Substitutions in a nanobody against pyruvate dehydrogenase E2

The target is the pyruvate dehydrogenase E2 component (dihydrolipoamide acetyltransferase) from Phyllobacterium.

Target sequence: MHQLGAIEMGEKAGAPVVFLHGFGGTAASWHPVQTTISEKHTTIAFDLPGHGASLDYSDAVTARHFAQAVIDDIGGRNIQKVHLVGHSMGGATAALIAAFAPEKVSSLTLLAPGGFGPDINGRLLQHYADAREYDDLKMALEGMFGWRHPVPEDMIRRDAELHRKPGQIERLDAILVRMMKDGLQGTIPKEFLEAFTMPVTVAWGRLDNVLPLYQSEGLPSSFAVHRFDGAGHMLIEEIPDEVISLILATVGAG

Starting nanobody, numbered sequentially along its chain: QVKLQESGGGLVQPGGSLRLSCASSVPISRFLALGWYRQAPGKQRELVAGIMSSGATVYADSVKGRFTISRDDAKNTVFLQMNSLTTEDTAVYYCNAFSFNFFGDDDYWGQGTQVTVSS

Structure prediction before any mutation:
Amino acid sequence: MHQLGAIEMGEKAGAPVVFLHGFGGTAASWHPVQTTISEKHTTIAFDLPGHGASLDYSDAVTARHFAQAVIDDIGGRNIQKVHLVGHSMGGATAALIAAFAPEKVSSLTLLAPGGFGPDINGRLLQHYADAREYDDLKMALEGMFGWRHPVPEDMIRRDAELHRKPGQIERLDAILVRMMKDGLQGTIPKEFLEAFTMPVTVAWGRLDNVLPLYQSEGLPSSFAVHRFDGAGHMLIEEIPDEVISLILATVGAG
Amino acid sequence: QVKLQESGGGLVQPGGSLRLSCASSVPISRFLALGWYRQAPGKQRELVAGIMSSGATVYADSVKGRFTISRDDAKNTVFLQMNSLTTEDTAVYYCNAFSFNFFGDDDYWGQGTQVTVSS
């Protein structure tokens, strides 16, 4: 059984809170949020296949394989239920887990999730995926941020170090090719989201230049939907306190 | 290569019943969801009923309480039981098998079967 790279924090009773990063991220992307949540909950932030410590996990590059890898890892830990928190690509992955294995999901927090509409800024993502140097990464990341927070220096340095690891850029390129068909991402028919019975929160930045804001519309009335002025795509870095508050509220309802 | 074949359509009087079947050339357990869509003349295709691999179901408001979706994984078949039919149910009904895969496989569709509700 393959183990995903993971950062674990907290030793609390109850269902763990599991964090799933977006394209080009790692478990460490969650640090500003995970440290606070771990004061009250057991937490696990995964490196999804093809990222970070999971670079060589498998050759698979689809969201279905990402979802299955997370389900298998949780099962190998004898964890019966989790709270899922996913950003972007990790949001699409979390939604797939909730769809395939709803009995394992106590609550679902989706931060600018993929798969909620066809439009995706593939050009910006390609620029990010190919960037090797600090200045190129900074420019690509600035395109993903709104006005609430500058791109953290630590994030730029971490991503530059990550992209210099042998094989990392190649896996990001392979994933990106699979994320799109004719320049569009795959989508979930929103009618199927009506089948979700766990508490669901969706958050979106109004200035999101990667996944346009309109994709937050038409969701089931049971979902709590939040749209943040001044925020772009990178909600974890841009509005960590609001993200923490949303996670805690959603976990509490589960 | 996935093929979906609908059957069971036809002409029925108002108040009557029909049962649609959709046979899959591959095990239906491989799909996230299967569903029935319909398209009346001059209207957009709309979801009528869906059934997820978990067993959870969704229905359009216009058919709740009258239609029931079910699946038989051993026969690789999904069904739509349609009761208390009205003229507003007249449409071509399409079977759909959906892979909810952000990066991957497309939806699969049958050719459609006509349902006509008329006196």

All structures and outcomes here are computed predictions, untested by experiment.

Variant 1. The combination p.Met52Lys/p.Phe100Glu/p.Phe103Glu, in CDR2 and CDR3, gives a large predicted loss. Originally, binder Met52 lies against target Ala99 and Phe192, binder Phe100 against target Leu96 and Ile188, and binder Phe103 against target Phe66, Met89 and Met179. The variant cannot be placed reliably, plausibly because charged groups are costly to bury on these nonpolar surfaces. The starting sequence remains the working design.

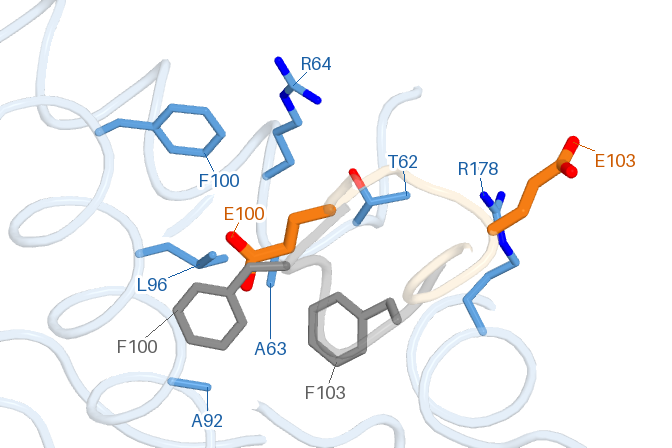
Binder p.Phe103Glu/p.Phe100Glu is overlaid on the starting pose, with old side chains gray, new ones orange, and target residues including Ala63, Leu96 and Arg178 blue. The close-ups each come from a single predicted structure, whose polar contacts are dashed; a bond that most other predictions lack is treated as absent in the text.

Variant 2. With p.Ser54Gly/p.Asn101Asp/p.Phe102Gly, the nanobody outperforms the start in silico and becomes the working design. In CDR2, position 54 trades contact with target Pro102 for a backbone hydrogen bond to target Ala99. In CDR3, Asp101 only grazes the target, as asparagine did, while Gly102 gives up extensive packing and a backbone bond to target Gly186. Glycine may permit better loop conformations, but no single substitution can be credited.

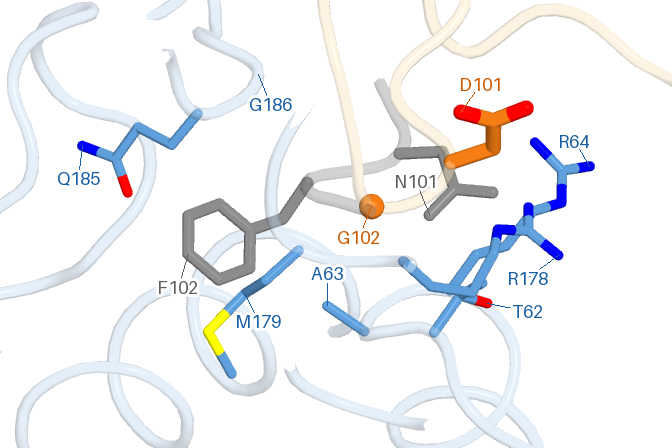
Binder p.Phe102Gly/p.Asn101Asp appears with target Thr62, Arg178, Met179 and Gly186.

Variant 3. The CDR2 substitution p.Met52Leu is expected to enhance affinity and is kept. Leucine retains methionine's contacts with target Ala99 and Phe192 and adds target Ala195 and Phe196, suggesting that its branched shape fits this hydrophobic patch better. Binder Asp101 also gains a backbone hydrogen bond to target Ala63.

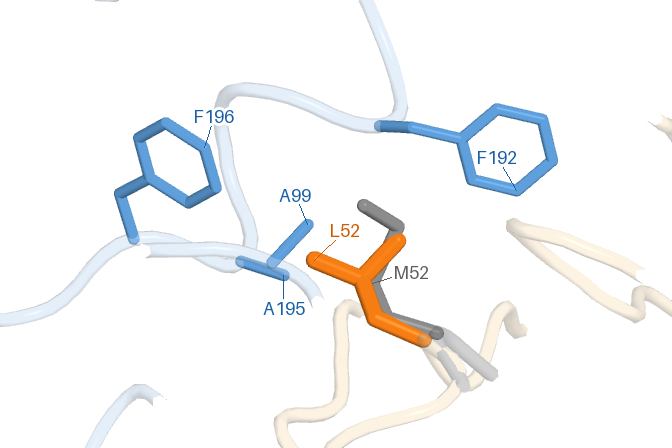
Target Ala99, Phe192, Ala195 and Phe196 surround binder p.Met52Leu.

Variant 4. At the same position, p.Leu52Tyr is computed to be strongly unfavorable, so leucine stays. Tyrosine keeps the same neighbors and hydrogen-bonds to the backbone of target Phe192 and Leu193. However, binder Asp101 and Asp105 lose their bonds to target Ala63 and Thr187, respectively. Accommodating the larger ring may shift the binder at the expense of CDR3.

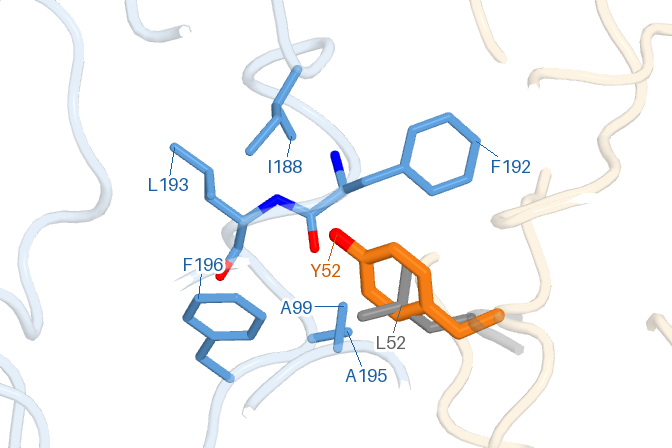
Binder p.Leu52Tyr is shown with target Ala99, Phe192, Leu193 and Phe196.

Variant 5. In CDR1, p.Leu32Phe brings a predicted gain and joins the working design. Leucine touches target Leu96 and Phe100, whereas phenylalanine touches target Leu96, Ala99 and Ile188. The broad ring probably covers the middle of this nonpolar surface more effectively.

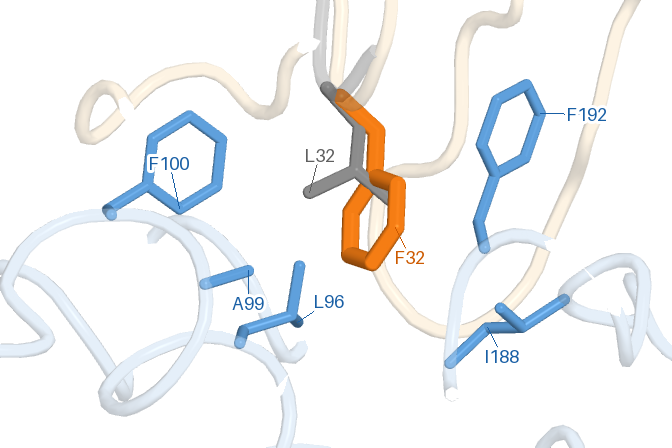
Binder p.Leu32Phe sits near target Leu96, Ala99, Phe100 and Ile188.

Variant 6. The set p.Ser29Ile/p.Phe32Leu/p.Gly102Arg greatly underperforms in silico and is dropped. Binder Ile29, in CDR1, gains a hydrogen bond from its backbone to target Arg64, but binder Leu32 surrenders target Ala99 and Ile188. In CDR3, Arg102 hardly engages, and Asp101 loses its backbone bonds to target Ala63 and Arg64. Either loop could be responsible.

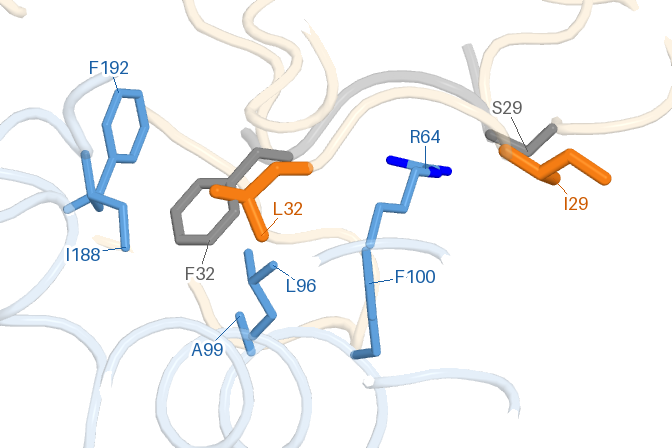
Binder p.Phe32Leu/p.Ser29Ile is drawn beside target Arg64, Leu96, Ala99 and Ile188.

Variant 7. Together, p.Leu52Met/p.Gly54Ala/p.Phe100Leu are expected to reduce affinity sharply and are not kept. Binder Phe100 spans target Leu96, Gly115 and Gly186 through Ile188, of which leucine reaches only Leu96. In CDR2, Met52 loses target Ala195, and Ala54 lacks the backbone bond to target Ala99. The shrunken CDR3 footprint is a plausible contributor, though its effect is not isolated.

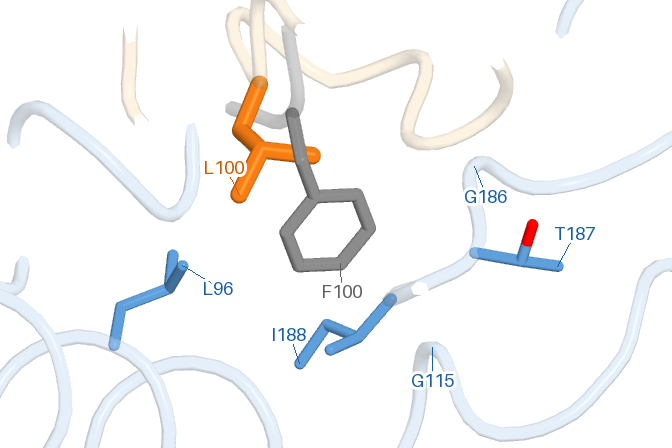
Binder p.Phe100Leu appears with target Leu96, Gly115, Gly186 and Ile188.

Variant 8. The CDR3 pair p.Gly104Thr/p.Asp105Ser is computed to be favorable and is carried forward. Binder Thr104 rests on target Met180, whereas glycine merely brushed target Gly186. Binder Ser105 preserves aspartate's contact with target Gly186 and its hydrogen bond to the target Thr187 backbone. The benefit could come from added packing, from making that bond without a charge, or from both.

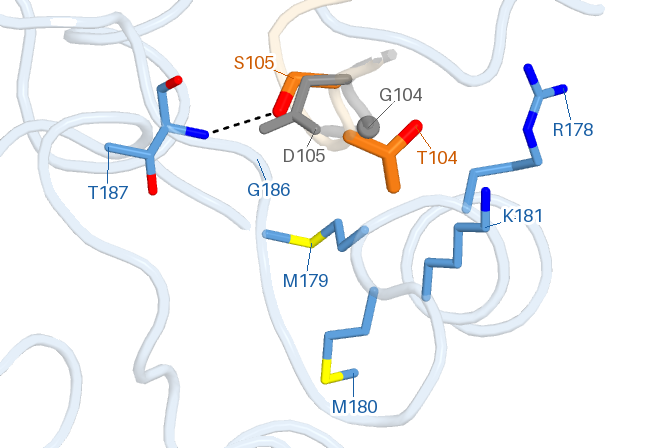
Binder p.Asp105Ser/p.Gly104Thr lies alongside target Met180, Lys181, Gly186 and Thr187.

Variant 9. A large predicted loss follows from p.Phe100Pro/p.Asp101Tyr, and this CDR3 pair is discarded. Proline abandons nearly all of the phenylalanine's packing. By now, binder Asp101 forms a salt bridge with target Arg178 and backbone bonds with target Ala63 and Arg64, and tyrosine keeps none of them. Proline's restricted backbone may also distort the loop.

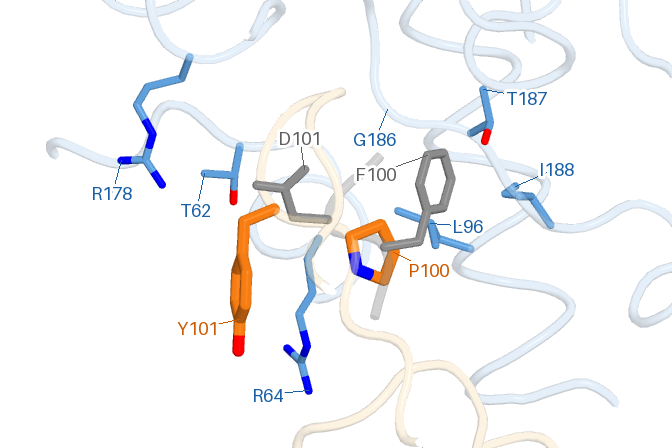
Binder p.Asp101Tyr/p.Phe100Pro is shown with target Arg64, Leu96, Arg178 and Ile188.

Variant 10. The pair p.Val58Thr/p.Phe98Asn is about neutral in silico, leaving the working design unchanged. In CDR2, threonine resembles valine in shape and still contacts target Glu194 and Ala195. In CDR3, Asn98 keeps target Pro189 but loses target Ile188 and Phe192, and binder Asp101 loses its salt bridge. New contacts elsewhere, including a bond from the binder Ser29 backbone to target Arg64, may compensate.

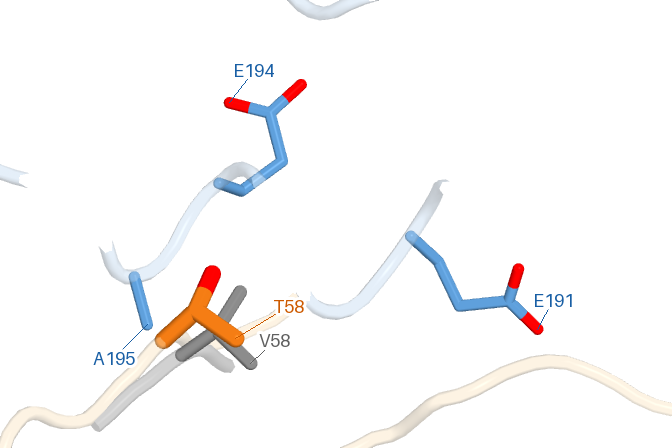
Binder p.Val58Thr sits beside target Glu191, Glu194 and Ala195.

Variant 11. Combining p.Ser53Leu/p.Asn96Trp/p.Gly102Leu is computed to be highly unfavorable, and none is retained. Binder position 53 still touches target Phe100. In CDR3, two previously marginal positions now pack: Trp96 against target Pro189 and Phe192, and Leu102 against target Ala63 and Ala92. Meanwhile, binder Phe98 loses target Ile188 and Phe192, and binder Asp101 loses its bond to target Arg64. The added bulk may displace existing interactions.

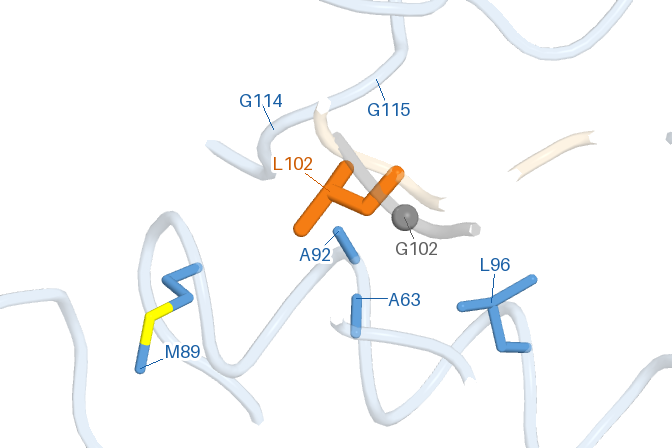
Target Ala63, Met89, Ala92 and Leu96 surround binder p.Gly102Leu.

Variant 12. With p.Gly54Asn/p.Gly102Phe, the nanobody underperforms by a wide margin in silico, so both glycines stay. Binder Asn54 hydrogen-bonds to the target Ala99 backbone, replacing glycine's backbone bond. Binder Phe102 fills space beside target Ala63, Met89, Ala92 and Met179, but binder Leu52, Ala56 and Phe98 lose target Phe196, Ala195 and Phe192, respectively. Local gains seem to come with a poorer fit elsewhere.

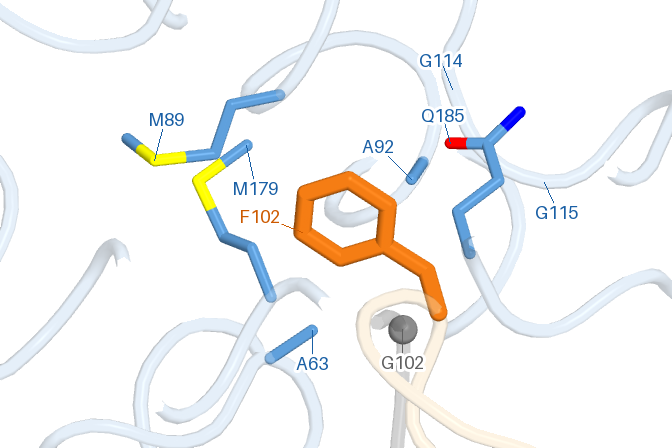
Binder p.Gly102Phe is drawn among target Ala63, Met89, Ala92 and Met179.

Variant 13. In CDR2, p.Ser53His is expected to leave affinity about the same and is not adopted. Both side chains lie against target Phe100, and the binder Ser29 backbone gains a bond to target Arg64. The site apparently has room for a ring without rewarding it.

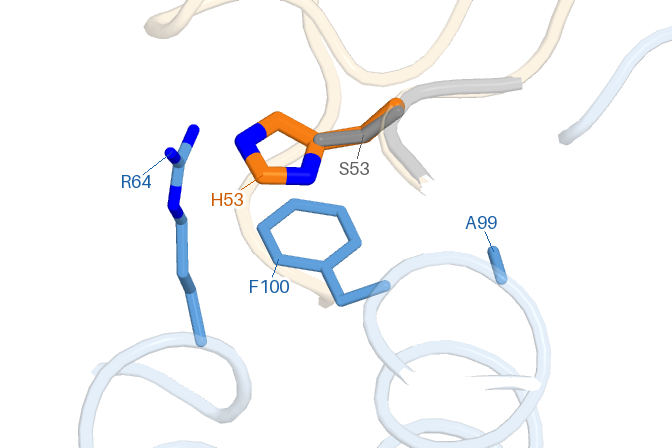
Binder p.Ser53His appears with target Arg64, Ala99 and Phe100.

Variant 14. The combination p.Arg30Ser/p.Phe32Leu/p.Thr104Gly produces a large predicted loss and is set aside. In CDR1, Ser30 gains a backbone bond to target Arg64, but Leu32 again relinquishes target Ala99 and Ile188. Binder Gly104 has no side chain to reach target Met180. Removing the ring at binder position 32 probably contributes, given variant 5.

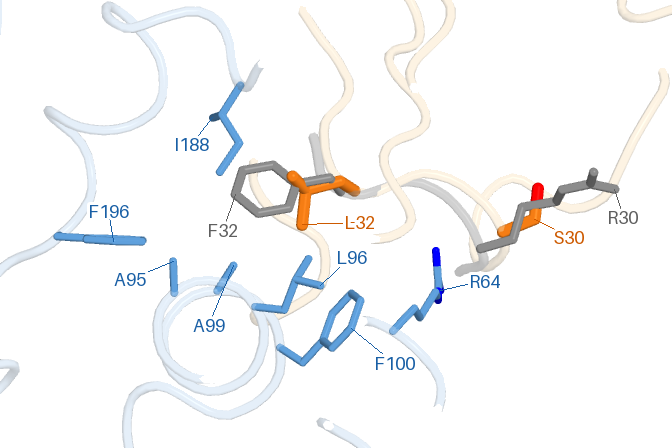
Binder p.Phe32Leu/p.Arg30Ser is shown near target Arg64, Leu96, Ala99 and Ile188.

Variant 15. On its own, p.Gly102His is computed to be unfavorable, and glycine remains. Histidine reaches from CDR3 to target Ala63, Met89, Ala92 and Gly114 and hydrogen-bonds to target Gln185 and Gly186. Yet binder Asp101 loses its bond to target Arg64, and binder Thr104 moves from target Met180 to Lys181. This suggests that glycine's small size or backbone freedom is worth more here than the added contacts.

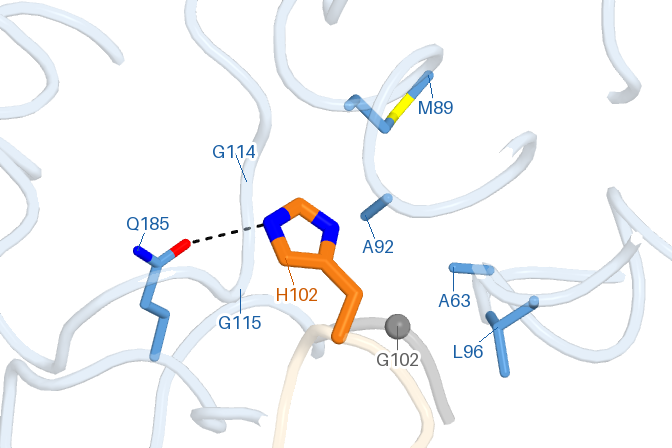
Target Ala63, Met89, Ala92 and Gln185 flank binder p.Gly102His.

Variant 16. The CDR3 substitution p.Phe103Tyr makes little predicted difference, and phenylalanine is retained. The ring keeps most neighbors, including target Met89, Ile175 and Met179, and tyrosine adds a hydrogen bond to the target Val61 backbone. Losing contact with target Phe66, along with the contact between binder Thr104 and target Met180, may offset that bond.

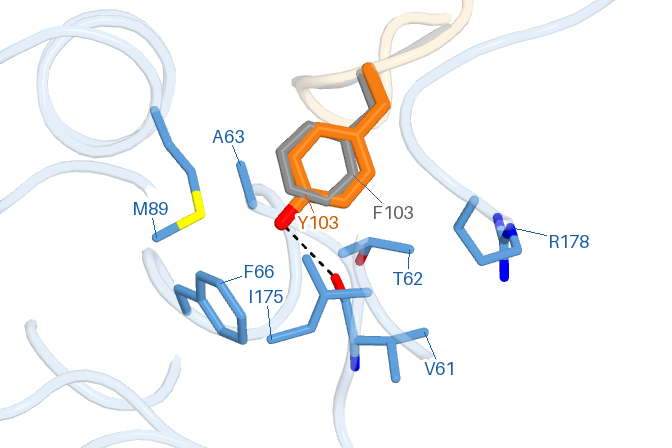
Binder p.Phe103Tyr lies among target Val61, Phe66, Met89 and Ile175.

The best design overall is variant 8, which far outperforms the start in silico and carries p.Leu32Phe/p.Met52Leu/p.Ser54Gly/p.Asn101Asp/p.Phe102Gly/p.Gly104Thr/p.Asp105Ser.

Final sequence: QVKLQESGGGLVQPGGSLRLSCASSVPISRFFALGWYRQAPGKQRELVAGILSGGATVYADSVKGRFTISRDDAKNTVFLQMNSLTTEDTAVYYCNAFSFDGFTSDDYWGQGTQVTVSS

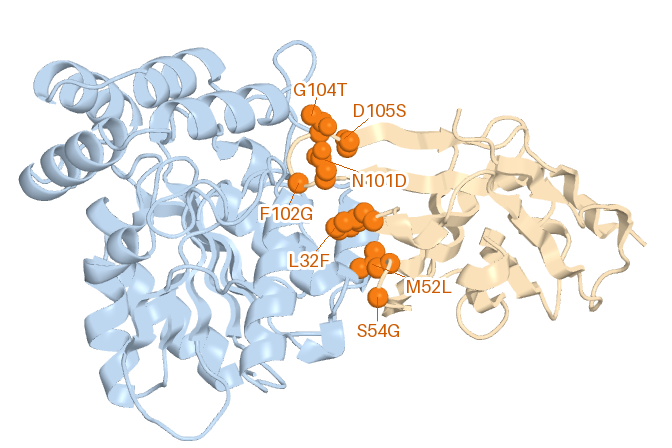
The final complex shows the target in pale blue and the binder in pale orange, with side chains that differ from the start as orange spheres.

The predictions favor a binder that covers this target's hydrophobic surface with closely fitted side chains. The clearest evidence supports phenylalanine at binder position 32, against target Leu96, Ala99 and Ile188, and leucine at binder position 52, against target Ala99, Ala195 and Phe196. CDR3 supplies further aromatic packing: binder Phe100 meets target Leu96 and Ile188, while phenylalanine or tyrosine at binder position 103 meets target Met89, Ile175 and Met179.

Around this core, the favored binder has glycines at 54 and 102, Asp101 near target Arg178, Thr104 on target Met180, and Ser105 bonded to the target Thr187 backbone. Apart from Gly102, these choices are supported only by combined substitutions. Binder position 53 tolerates histidine, and positions 58 and 98 tolerate a joint change to polar residues.

The predictions disfavor charging the binder's hydrophobic core, placing tyrosine at 52, or adding bulk at 102, and every variant lacking the ring at binder position 100 fares poorly. Extra contacts alone are an unreliable guide, because a side chain that gains them can cost the binder interactions elsewhere.